Target, a membrane protein from Bacillaceae (possibly one domain of it): MNYHEIKQTLEEKKHHLVDKLKDPNLLSEQKIEIQNAIDNYEYIIELTEMNHYKRGTLIEGASDNE

Starting binder, an antibody Fv: VH: QVELVQSGAEVKKPGESLKISCKGSGYTFTDSDIGWVRQAPGKGLEWMGEIYPYSGRTEYSPSFQGQVTISADKSISTAYLQWSSLKASDTAMYYCARIRKYRRALDYWGQGTLVTVSS VL: DIALTQPASVSGSPGQSITISCTGTSSDVDLLKRLSWYQQHPGKAPKLMIYEASKRLSGVSNRFSGSKSGNTASLTISGLQAEDEADYYCSSKLRGSYIWVFGGGTKLTVL

A model of the two together, with the target as the first chain:
């Protein structure tokens, strides 16, 4: 899978979990479990974007560390 | 240079439809999400939602879910914000902004589109 | 109940330093770590100045600096100039969501 397909798949999984978190009937431990899963997807998405974006950072402009 | 150019100001009546545009250039359009931000006259900034132009995936603020449609045409590097039936309370400046891919921030903004809805 | 609170206005004289605060009231423990600052001149789009609380975007003057302590982030402008007169907004993306929160904005007046 290319970068865009990987990003789309990860964001769709994250979106599904974000929607589940909107359920007003969730127990506190269920909310924690869903939130932890969302955090894991956010971490993987960030790594995926950093790997792809850093290869093209100079083309798109300023360094993140300035 | 990264640039977001929005469509021109609109004057509309309640009940009319509207679609405004945001064209990106100077970067790979499909690499970054585009967000929409509302600013009512004399008021602060409000997040409306975003789109990932590669896939068309959208995410809406709860306040705007079902109120607007966000879309994109990646073949022409353009994102859209659309109303099926405008209200007077939709009178505002609307900005598009590029979402930084990581270390999230709104790094480039369009010039804004003023939408005026009055009877 | 998730909010970023800013003073409505601040003022300073040319050459002085001023600080604009942004106070979080969220259970999101990382809210201020992801905080960004935007400058908006009248009739113009906002412009990103600071991201991740303290990182200056390339091309932004080193007179602008960001910091955080406790649940308050601060934008400091040193060597105040007439062109710094603008509205300033803090913003962050809420943990585990697609929601961005903006502070109410601070009008900076240069006297």
């Amino acid at each position: 899978m290319n970068y865009h397909e990987i990003k789309q798949t990860l964001e769709e999984k994250k979106h599904h979990l974000v929607d589940k978190l909107k359920d007003p009937n969730l127990l506190s431990e269920q909310k924690i479990e869903i939130q932890n899963a969302i955090d894991n997807y956010e971490y993987i998405i960030e790594l995926t974007e950093m790997n792809h974006y850093k290869r093209g950072t100079l083309i798109e402009g300023a360094s993140d560390n300035e | 240079q990264v640039e977001l150019v929005q469509s021109g100001a609109e004057v509309k009546k309640p009940g009319e439809s509207l679609k405004i545009s945001c064209k990106g250039s100077g970067y790979t359009f499909t690499d970054s999400d585009i967000g929409w931000v509302r600013q009512a006259p004399g008021k602060g900034l409000e997040w409306m939602g975003e789109i990932y132009p590669y896939s068309g995936r959208t995410e809406y603020s709860p306040s705007f879910q079902g109120q607007v449609t966000i879309s994109a045409d990646k073949s022409i590097s353009t994102a859209y914000l659309q109303w099926s039936s405008l209200k007077a309370s939709d009178t505002a400046m609307y900005y598009c902004a590029r979402i930084r891919k990581y270390r999230r921030a709104l790094d480039y903004w369009g010039q804004g589109t003023l939408v005026t809805v009055s009877s | 109940d998730i909010a970023l609170t800013q003073p409505a206005s601040v003022s300073g004289s040319p050459g002085q330093s001023i600080t604009i605060s942004c106070t979080g009231t969220s259970s999101d423990v990382d809210l201020l770590k992801r905080l960004s600052w935007y400058q908006q001149h009248p009739g113009k789009a906002p412009k990103l100045m600071i991201y991740e609380a303290s990182k200056r975007l390339s091309g932004v003057s080193n007179r602008f600096s960001g910091s955080k302590s406790g649940n308050t982030a601060s934008l400091t402008i040193s060597g105040l100039q007439a062109e710094d007169e603008a509205d300033y907004y803090c913003s962050s993306k809420l943990r585990g969501s697609y929601i961005w929160v903006f502070g109410g904005g601070t009008k900076l007046t240069v006297l």

The site is mostly helical. The starting heavy chain meets target His4, Lys7, Glu11, His15, Glu49 and Tyr53, while the light chain reaches target Lys14, Val18, Asp39 and Glu42. Numbering is sequential along each chain, and the incumbent is the best design so far. All structures and binding effects are computed rather than measured, and may be mistaken.

## Variant 1

Should changing heavy-chain tyrosine 52 to leucine and tyrosine 54 to phenylalanine weaken the starting binder?

Prediction: No, it should bind better, and it becomes the incumbent. Heavy-chain Tyr52 hydrogen-bonds to target His4 and rests on Lys7, whereas leucine only grazes Glu11. Heavy-chain Phe54 stays against target His4 and adds Gln8 as the pose shifts. These contacts do not clearly explain the gain, and neither change is isolated.

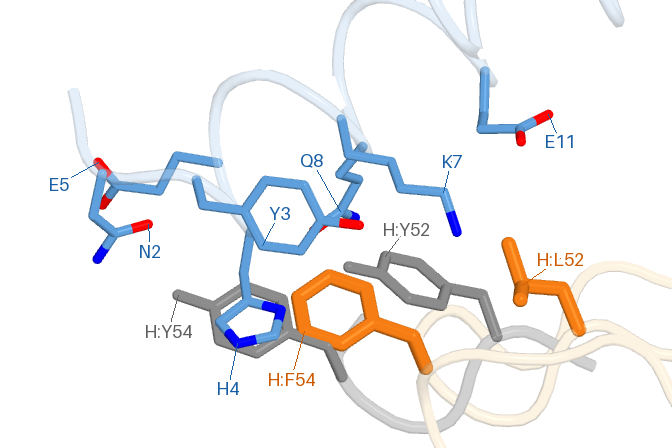
Heavy-chain tyrosine 52 to leucine and tyrosine 54 to phenylalanine, old side chains gray and new orange, with target His4, Lys7, Gln8 and Glu11 in blue. In every panel, a dashed line is a polar contact in that particular model; a bond that most other predictions lack is treated as absent in the text.

## Variant 2

Imagine changing heavy-chain phenylalanine 54 to arginine, heavy-chain lysine 101 to leucine and light-chain serine 58 to glutamine. How does affinity compare?

Prediction: Much higher than the incumbent's, so all three carry forward. In a shifted pose, heavy-chain residue 101 leaves target Tyr53 for Ile45, and its backbone hydrogen-bonds to Glu49. Heavy-chain residue 54 keeps its partners, and light-chain residue 58 remains peripheral. Leucine against isoleucine is a plausible hydrophobic gain, but credit belongs to the group.

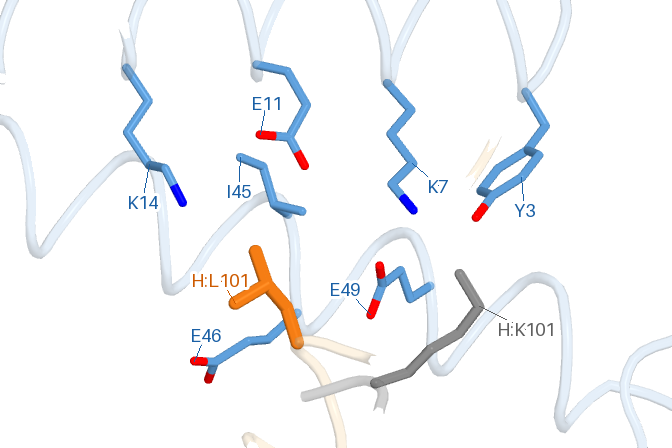
Heavy-chain lysine 101 to leucine, with target Ile45, Glu46 and Glu49.

## Variant 3

Is heavy-chain arginine 57 to tyrosine an improvement on the incumbent?

Prediction: No, a large step backward. Both side chains lie against target His15, but the salt bridge to target Asp19 gives way to a neutral hydrogen bond and packing. Losing that charge pairing probably costs more than the ring returns.

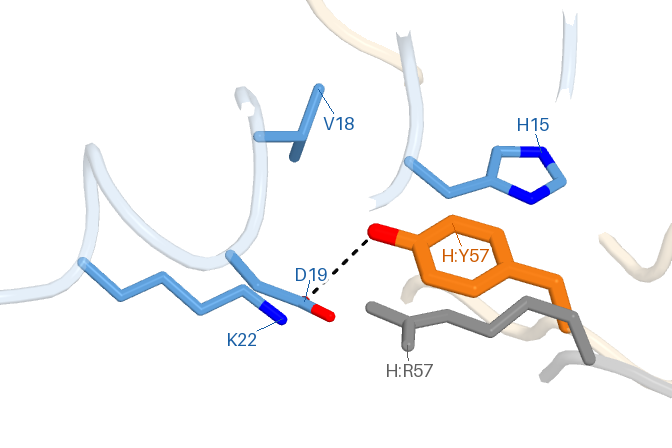
Heavy-chain arginine 57 to tyrosine, with target His15 and Asp19.

## Variant 4

Does heavy-chain leucine 52 to tyrosine, with light-chain tyrosine 98 to phenylalanine, affect binding?

Prediction: It seems to: binding weakens sharply. In the incumbent, heavy-chain Leu52 touches target Glu11, while light-chain Tyr98 covers target Lys14, His15 and Val18 and hydrogen-bonds to His15. Phenylalanine lacks the hydroxyl for such bonding, but the variant cannot be placed reliably, and either change could be responsible.

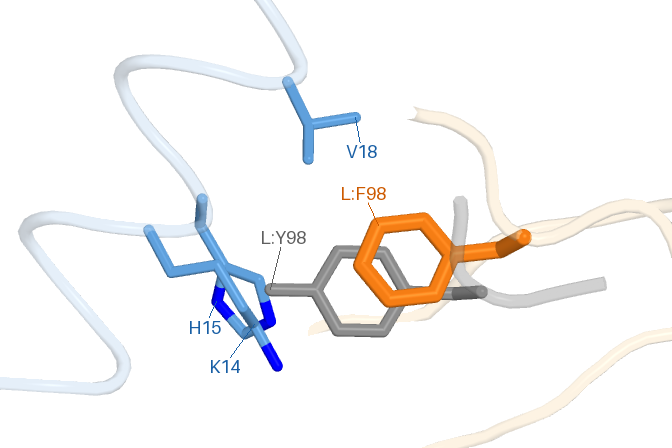
Light-chain tyrosine 98 to phenylalanine, with target Lys14, His15 and Val18.

## Variant 5

Should a variant with light-chain tyrosine 98 to lysine bind worse than the incumbent?

Prediction: Yes, far worse. The change removes a broad aromatic surface and could put positive charge beside target Lys14. Both may hurt, though no dependable pose is available to confirm either.

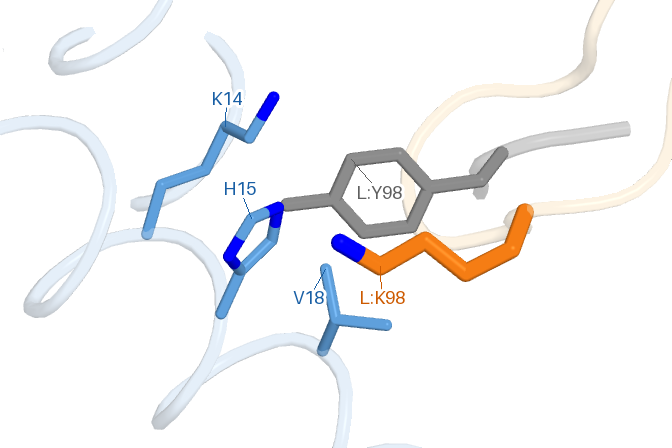
Light-chain tyrosine 98 to lysine, with target Lys14, His15 and Val18.

## Variant 6

Suppose we change heavy-chain aspartate 31 to glutamine, heavy-chain serine 32 to tyrosine and light-chain arginine 56 to leucine. What happens to affinity?

Prediction: It falls steeply. Heavy-chain Asp31 hydrogen-bonds to target His4 and Tyr53 and, through backbone, Lys7; glutamine bonds to Tyr3 and Lys7. Heavy-chain Tyr32 only brushes target Glu49, and light-chain residue 56 has no lasting contact either way. The pose moves and heavy-chain Tyr102 loses target Glu49, suggesting that the added bulk disturbs the wider fit.

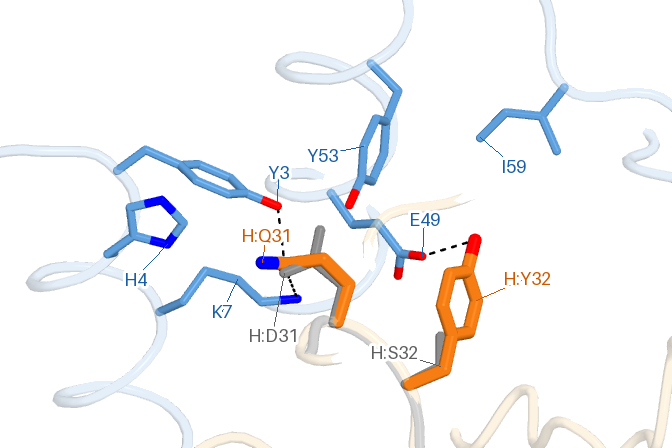
Heavy-chain aspartate 31 to glutamine and serine 32 to tyrosine, with target Tyr3, His4, Lys7 and Tyr53, the old binder overlaid on the new pose.

## Variant 7

Does heavy-chain arginine 100 to tyrosine improve on the incumbent?

Prediction: No, it is a step backward. Arginine lies against target Tyr53, whereas tyrosine meets target Glu60 in a shifted pose. A flexible cation may suit these aromatic and acidic surroundings better than a neutral ring.

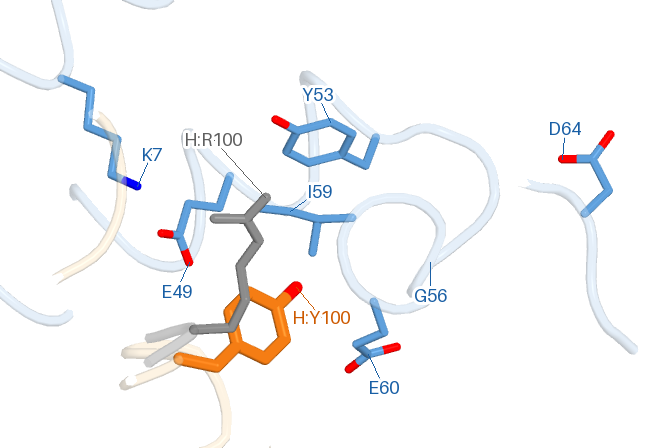
Heavy-chain arginine 100 to tyrosine, with target Glu49, Tyr53 and Glu60.

## Variant 8

Is binding affected by heavy-chain leucine 101 to lysine together with light-chain glutamine 58 to serine?

Prediction: Apparently so: it weakens greatly. Heavy-chain residue 101 trades target Ile45 and Glu49 for Tyr53 and a salt bridge to Glu60. The pose shifts, and heavy-chain Asp31 loses its bonds to target Lys7 and Tyr53. Light-chain residue 58 hardly engages in either form, so losing leucine is the likelier cause, though it is not isolated.

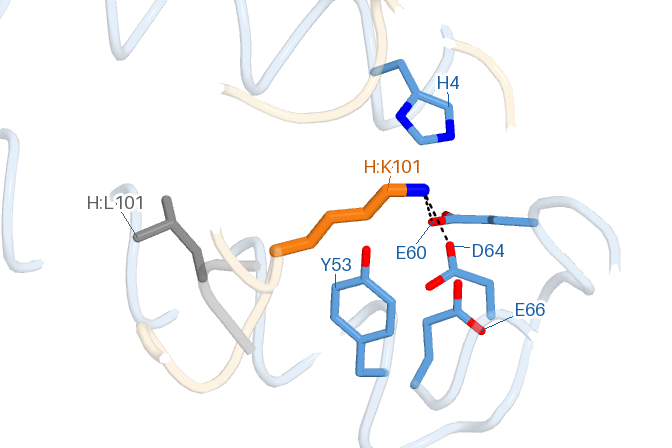
Heavy-chain leucine 101 to lysine, with target Tyr53 and Glu60, the old binder overlaid on the new pose.

## Variant 9

Should heavy-chain arginine 54 to tyrosine make binding worse?

Prediction: No, this variant should bind better, and it becomes the incumbent. Both side chains rest against target His4 and Gln8. Nearby, heavy-chain Thr30 gains a hydrogen bond to target His4, and heavy-chain Asp31 engages target Tyr3. The more rigid ring may seat this part of the interface better.

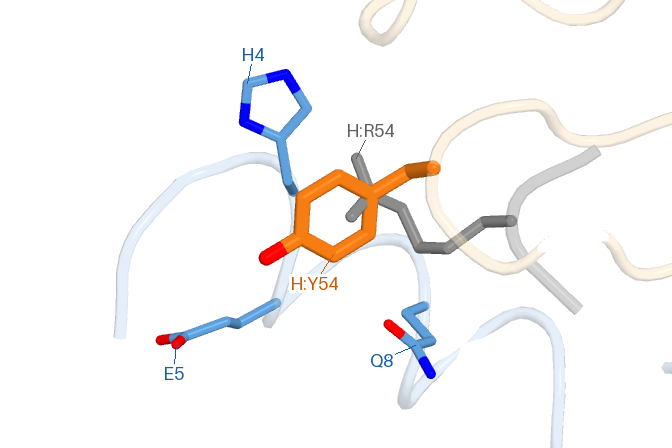
Heavy-chain arginine 54 to tyrosine, with target His4, Glu5 and Gln8.

## Variant 10

Picture the incumbent with heavy-chain aspartate 31 to asparagine and light-chain glycine 96 to aspartate. How does affinity compare?

Prediction: Far lower, with no trustworthy pose. Asparagine removes the charge from a residue bonded to target Tyr3, His4, Lys7, His52 and Tyr53. Light-chain Gly96 skims target Val18, Leu21 and Ile38, a hydrophobic patch likely to disfavor a carboxylate. Either change might account for the loss.

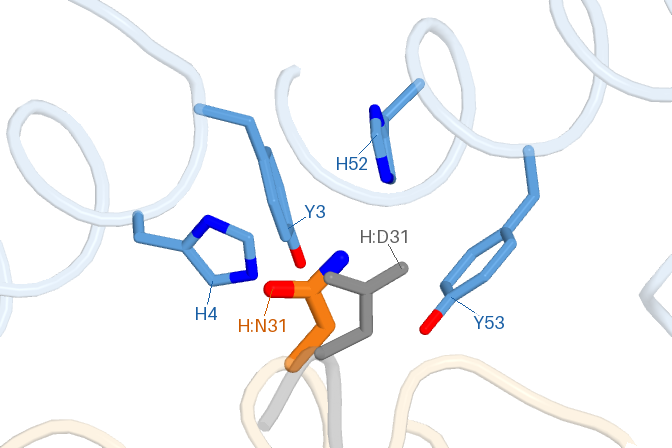
Heavy-chain aspartate 31 to asparagine, overlaid on the earlier pose, with target Tyr3, His4, His52 and Tyr53.

## Variant 11

Is it an improvement to change heavy-chain tyrosine 27 to tryptophan, tyrosine 102 to threonine and arginine 103 to lysine?

Prediction: No, a major setback. Heavy-chain Tyr102 spans target Glu46, Glu49, Met50 and Tyr53 and bonds to Glu66; threonine retains only Glu49 and Met50. Heavy-chain residue 103 moves its salt bridge from target Glu66 to Asp64, and heavy-chain residue 27 has no persistent contact. The lost ring coverage is a plausible cause, untested alone.

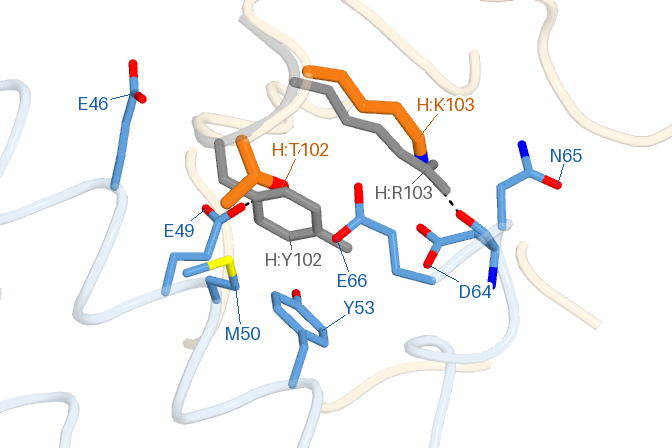
Heavy-chain tyrosine 102 to threonine and arginine 103 to lysine, with target Glu49, Met50, Tyr53, Asp64 and Glu66.

## Variant 12

Do heavy-chain arginine 57 to tyrosine, heavy-chain glutamate 59 to isoleucine and light-chain glutamine 58 to tyrosine alter binding?

Prediction: They seem to: binding is much weaker. In the incumbent, heavy-chain Arg57 leans on target His15, heavy-chain Glu59 hydrogen-bonds to it, and light-chain Gln58 has no stable partner. Isoleucine's side chain cannot supply that bond, but the new pose is too uncertain to settle the cause.

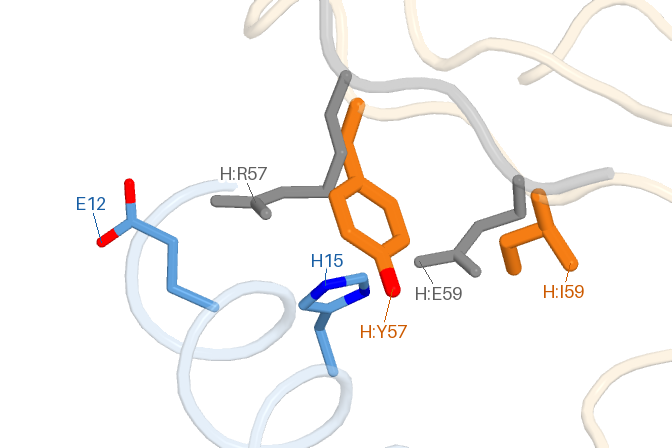
Heavy-chain arginine 57 to tyrosine and glutamate 59 to isoleucine, overlaid on the earlier pose, with target Glu12 and His15.

## Variant 13

Should light-chain arginine 34 to lysine and leucine 57 to serine leave binding worse?

Prediction: Yes, worse than the incumbent's. Lysine preserves the salt bridge to target Glu46, and light-chain residue 57 makes no consistent contact either way, so local contacts do not explain the result. The effect may be indirect: heavy-chain Arg103 loses its salt bridge to target Glu66.

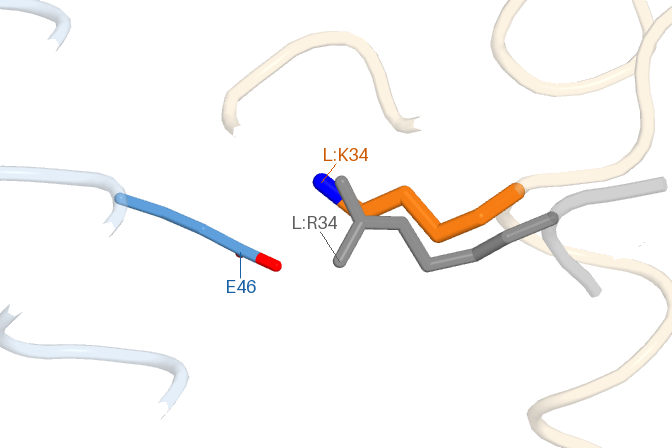
Light-chain arginine 34 to lysine, with target Glu46.

## Variant 14

Consider heavy-chain threonine 30 to glutamine, glutamate 59 to leucine and leucine 101 to serine. Where does affinity stand?

Prediction: Far below the incumbent's. As the pose shifts, these residues exchange target partners: His4 for Gln8, His15 for Val18, and Glu49 for Glu11, respectively. Losing the histidine hydrogen bonds and the nonpolar bulk of heavy-chain Leu101 could each contribute.

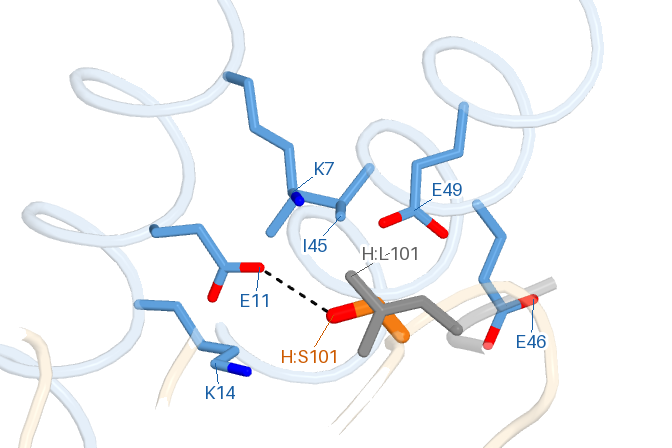
Heavy-chain leucine 101 to serine, with target Glu11, Ile45 and Glu49.

## Variant 15

Are heavy-chain serine 32 to glutamate and glutamate 59 to alanine an improvement?

Prediction: No, a large step backward. Heavy-chain Glu32 keeps serine's hydrogen bond to target Tyr53 and gains a salt bridge to Lys7, but sits near the like charge of Glu49. Heavy-chain Ala59 loses the bond to target His15. Repulsion and lost bonding may outweigh the new ion pair.

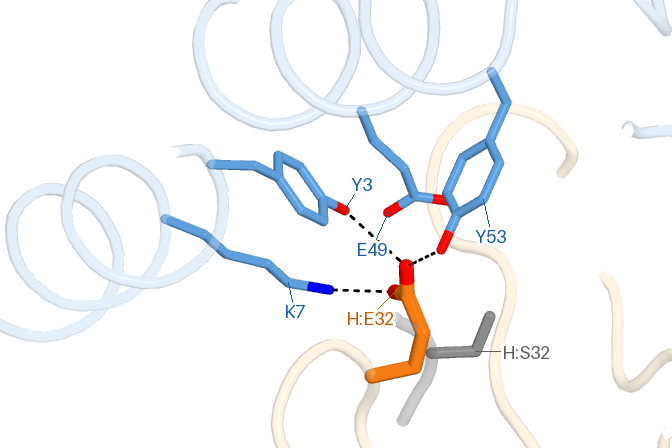
Heavy-chain serine 32 to glutamate, with target Tyr3, Lys7, Glu49 and Tyr53.

## What the target wants

Variant 9 is the best design overall: VH: QVELVQSGAEVKKPGESLKISCKGSGYTFTDSDIGWVRQAPGKGLEWMGEILPYSGRTEYSPSFQGQVTISADKSISTAYLQWSSLKASDTAMYYCARIRLYRRALDYWGQGTLVTVSS VL: DIALTQPASVSGSPGQSITISCTGTSSDVDLLKRLSWYQQHPGKAPKLMIYEASKRLQGVSNRFSGSKSGNTASLTISGLQAEDEADYYCSSKLRGSYIWVFGGGTKLTVL

It is predicted to bind far better than the start, from which it differs by heavy-chain Leu52 and Leu101 and light-chain Gln58.

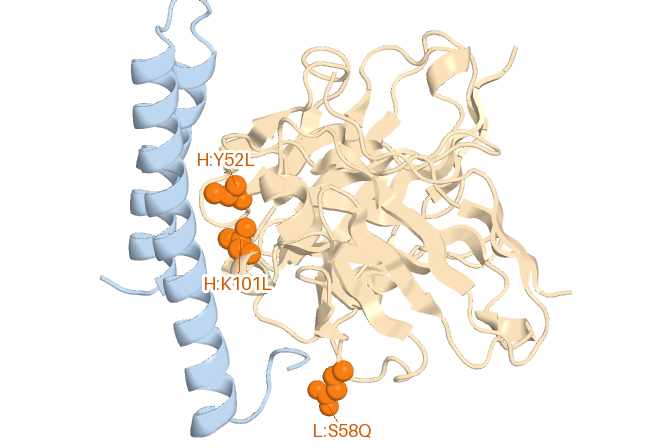
The final complex, target pale blue and binder pale orange, with side chains that differ from the start as orange spheres.

The predictions favor aromatic rings against the helices: heavy-chain Tyr54 on target His4 and Gln8, and light-chain Tyr98 across target Lys14, His15 and Val18. They prefer arginine to tyrosine at heavy-chain positions 57 and 100. The target's acidic Asp39, Glu42 and Glu46 are met in the model by cations, including heavy-chain Arg104 and light-chain Arg34 and Arg95.

Grouped changes give less direct support for several heavy-chain choices: leucine at 52 and 101, a broad ring at 102, a small side chain at 32, and carboxylates at 31 and 59 to bond with target histidines.

The predictions discourage lysine at light-chain position 98 and, more tentatively, charged or polar replacements for heavy-chain Leu101. They also caution against gaining a salt bridge at the expense of the hydrogen bonds around heavy-chain Asp31.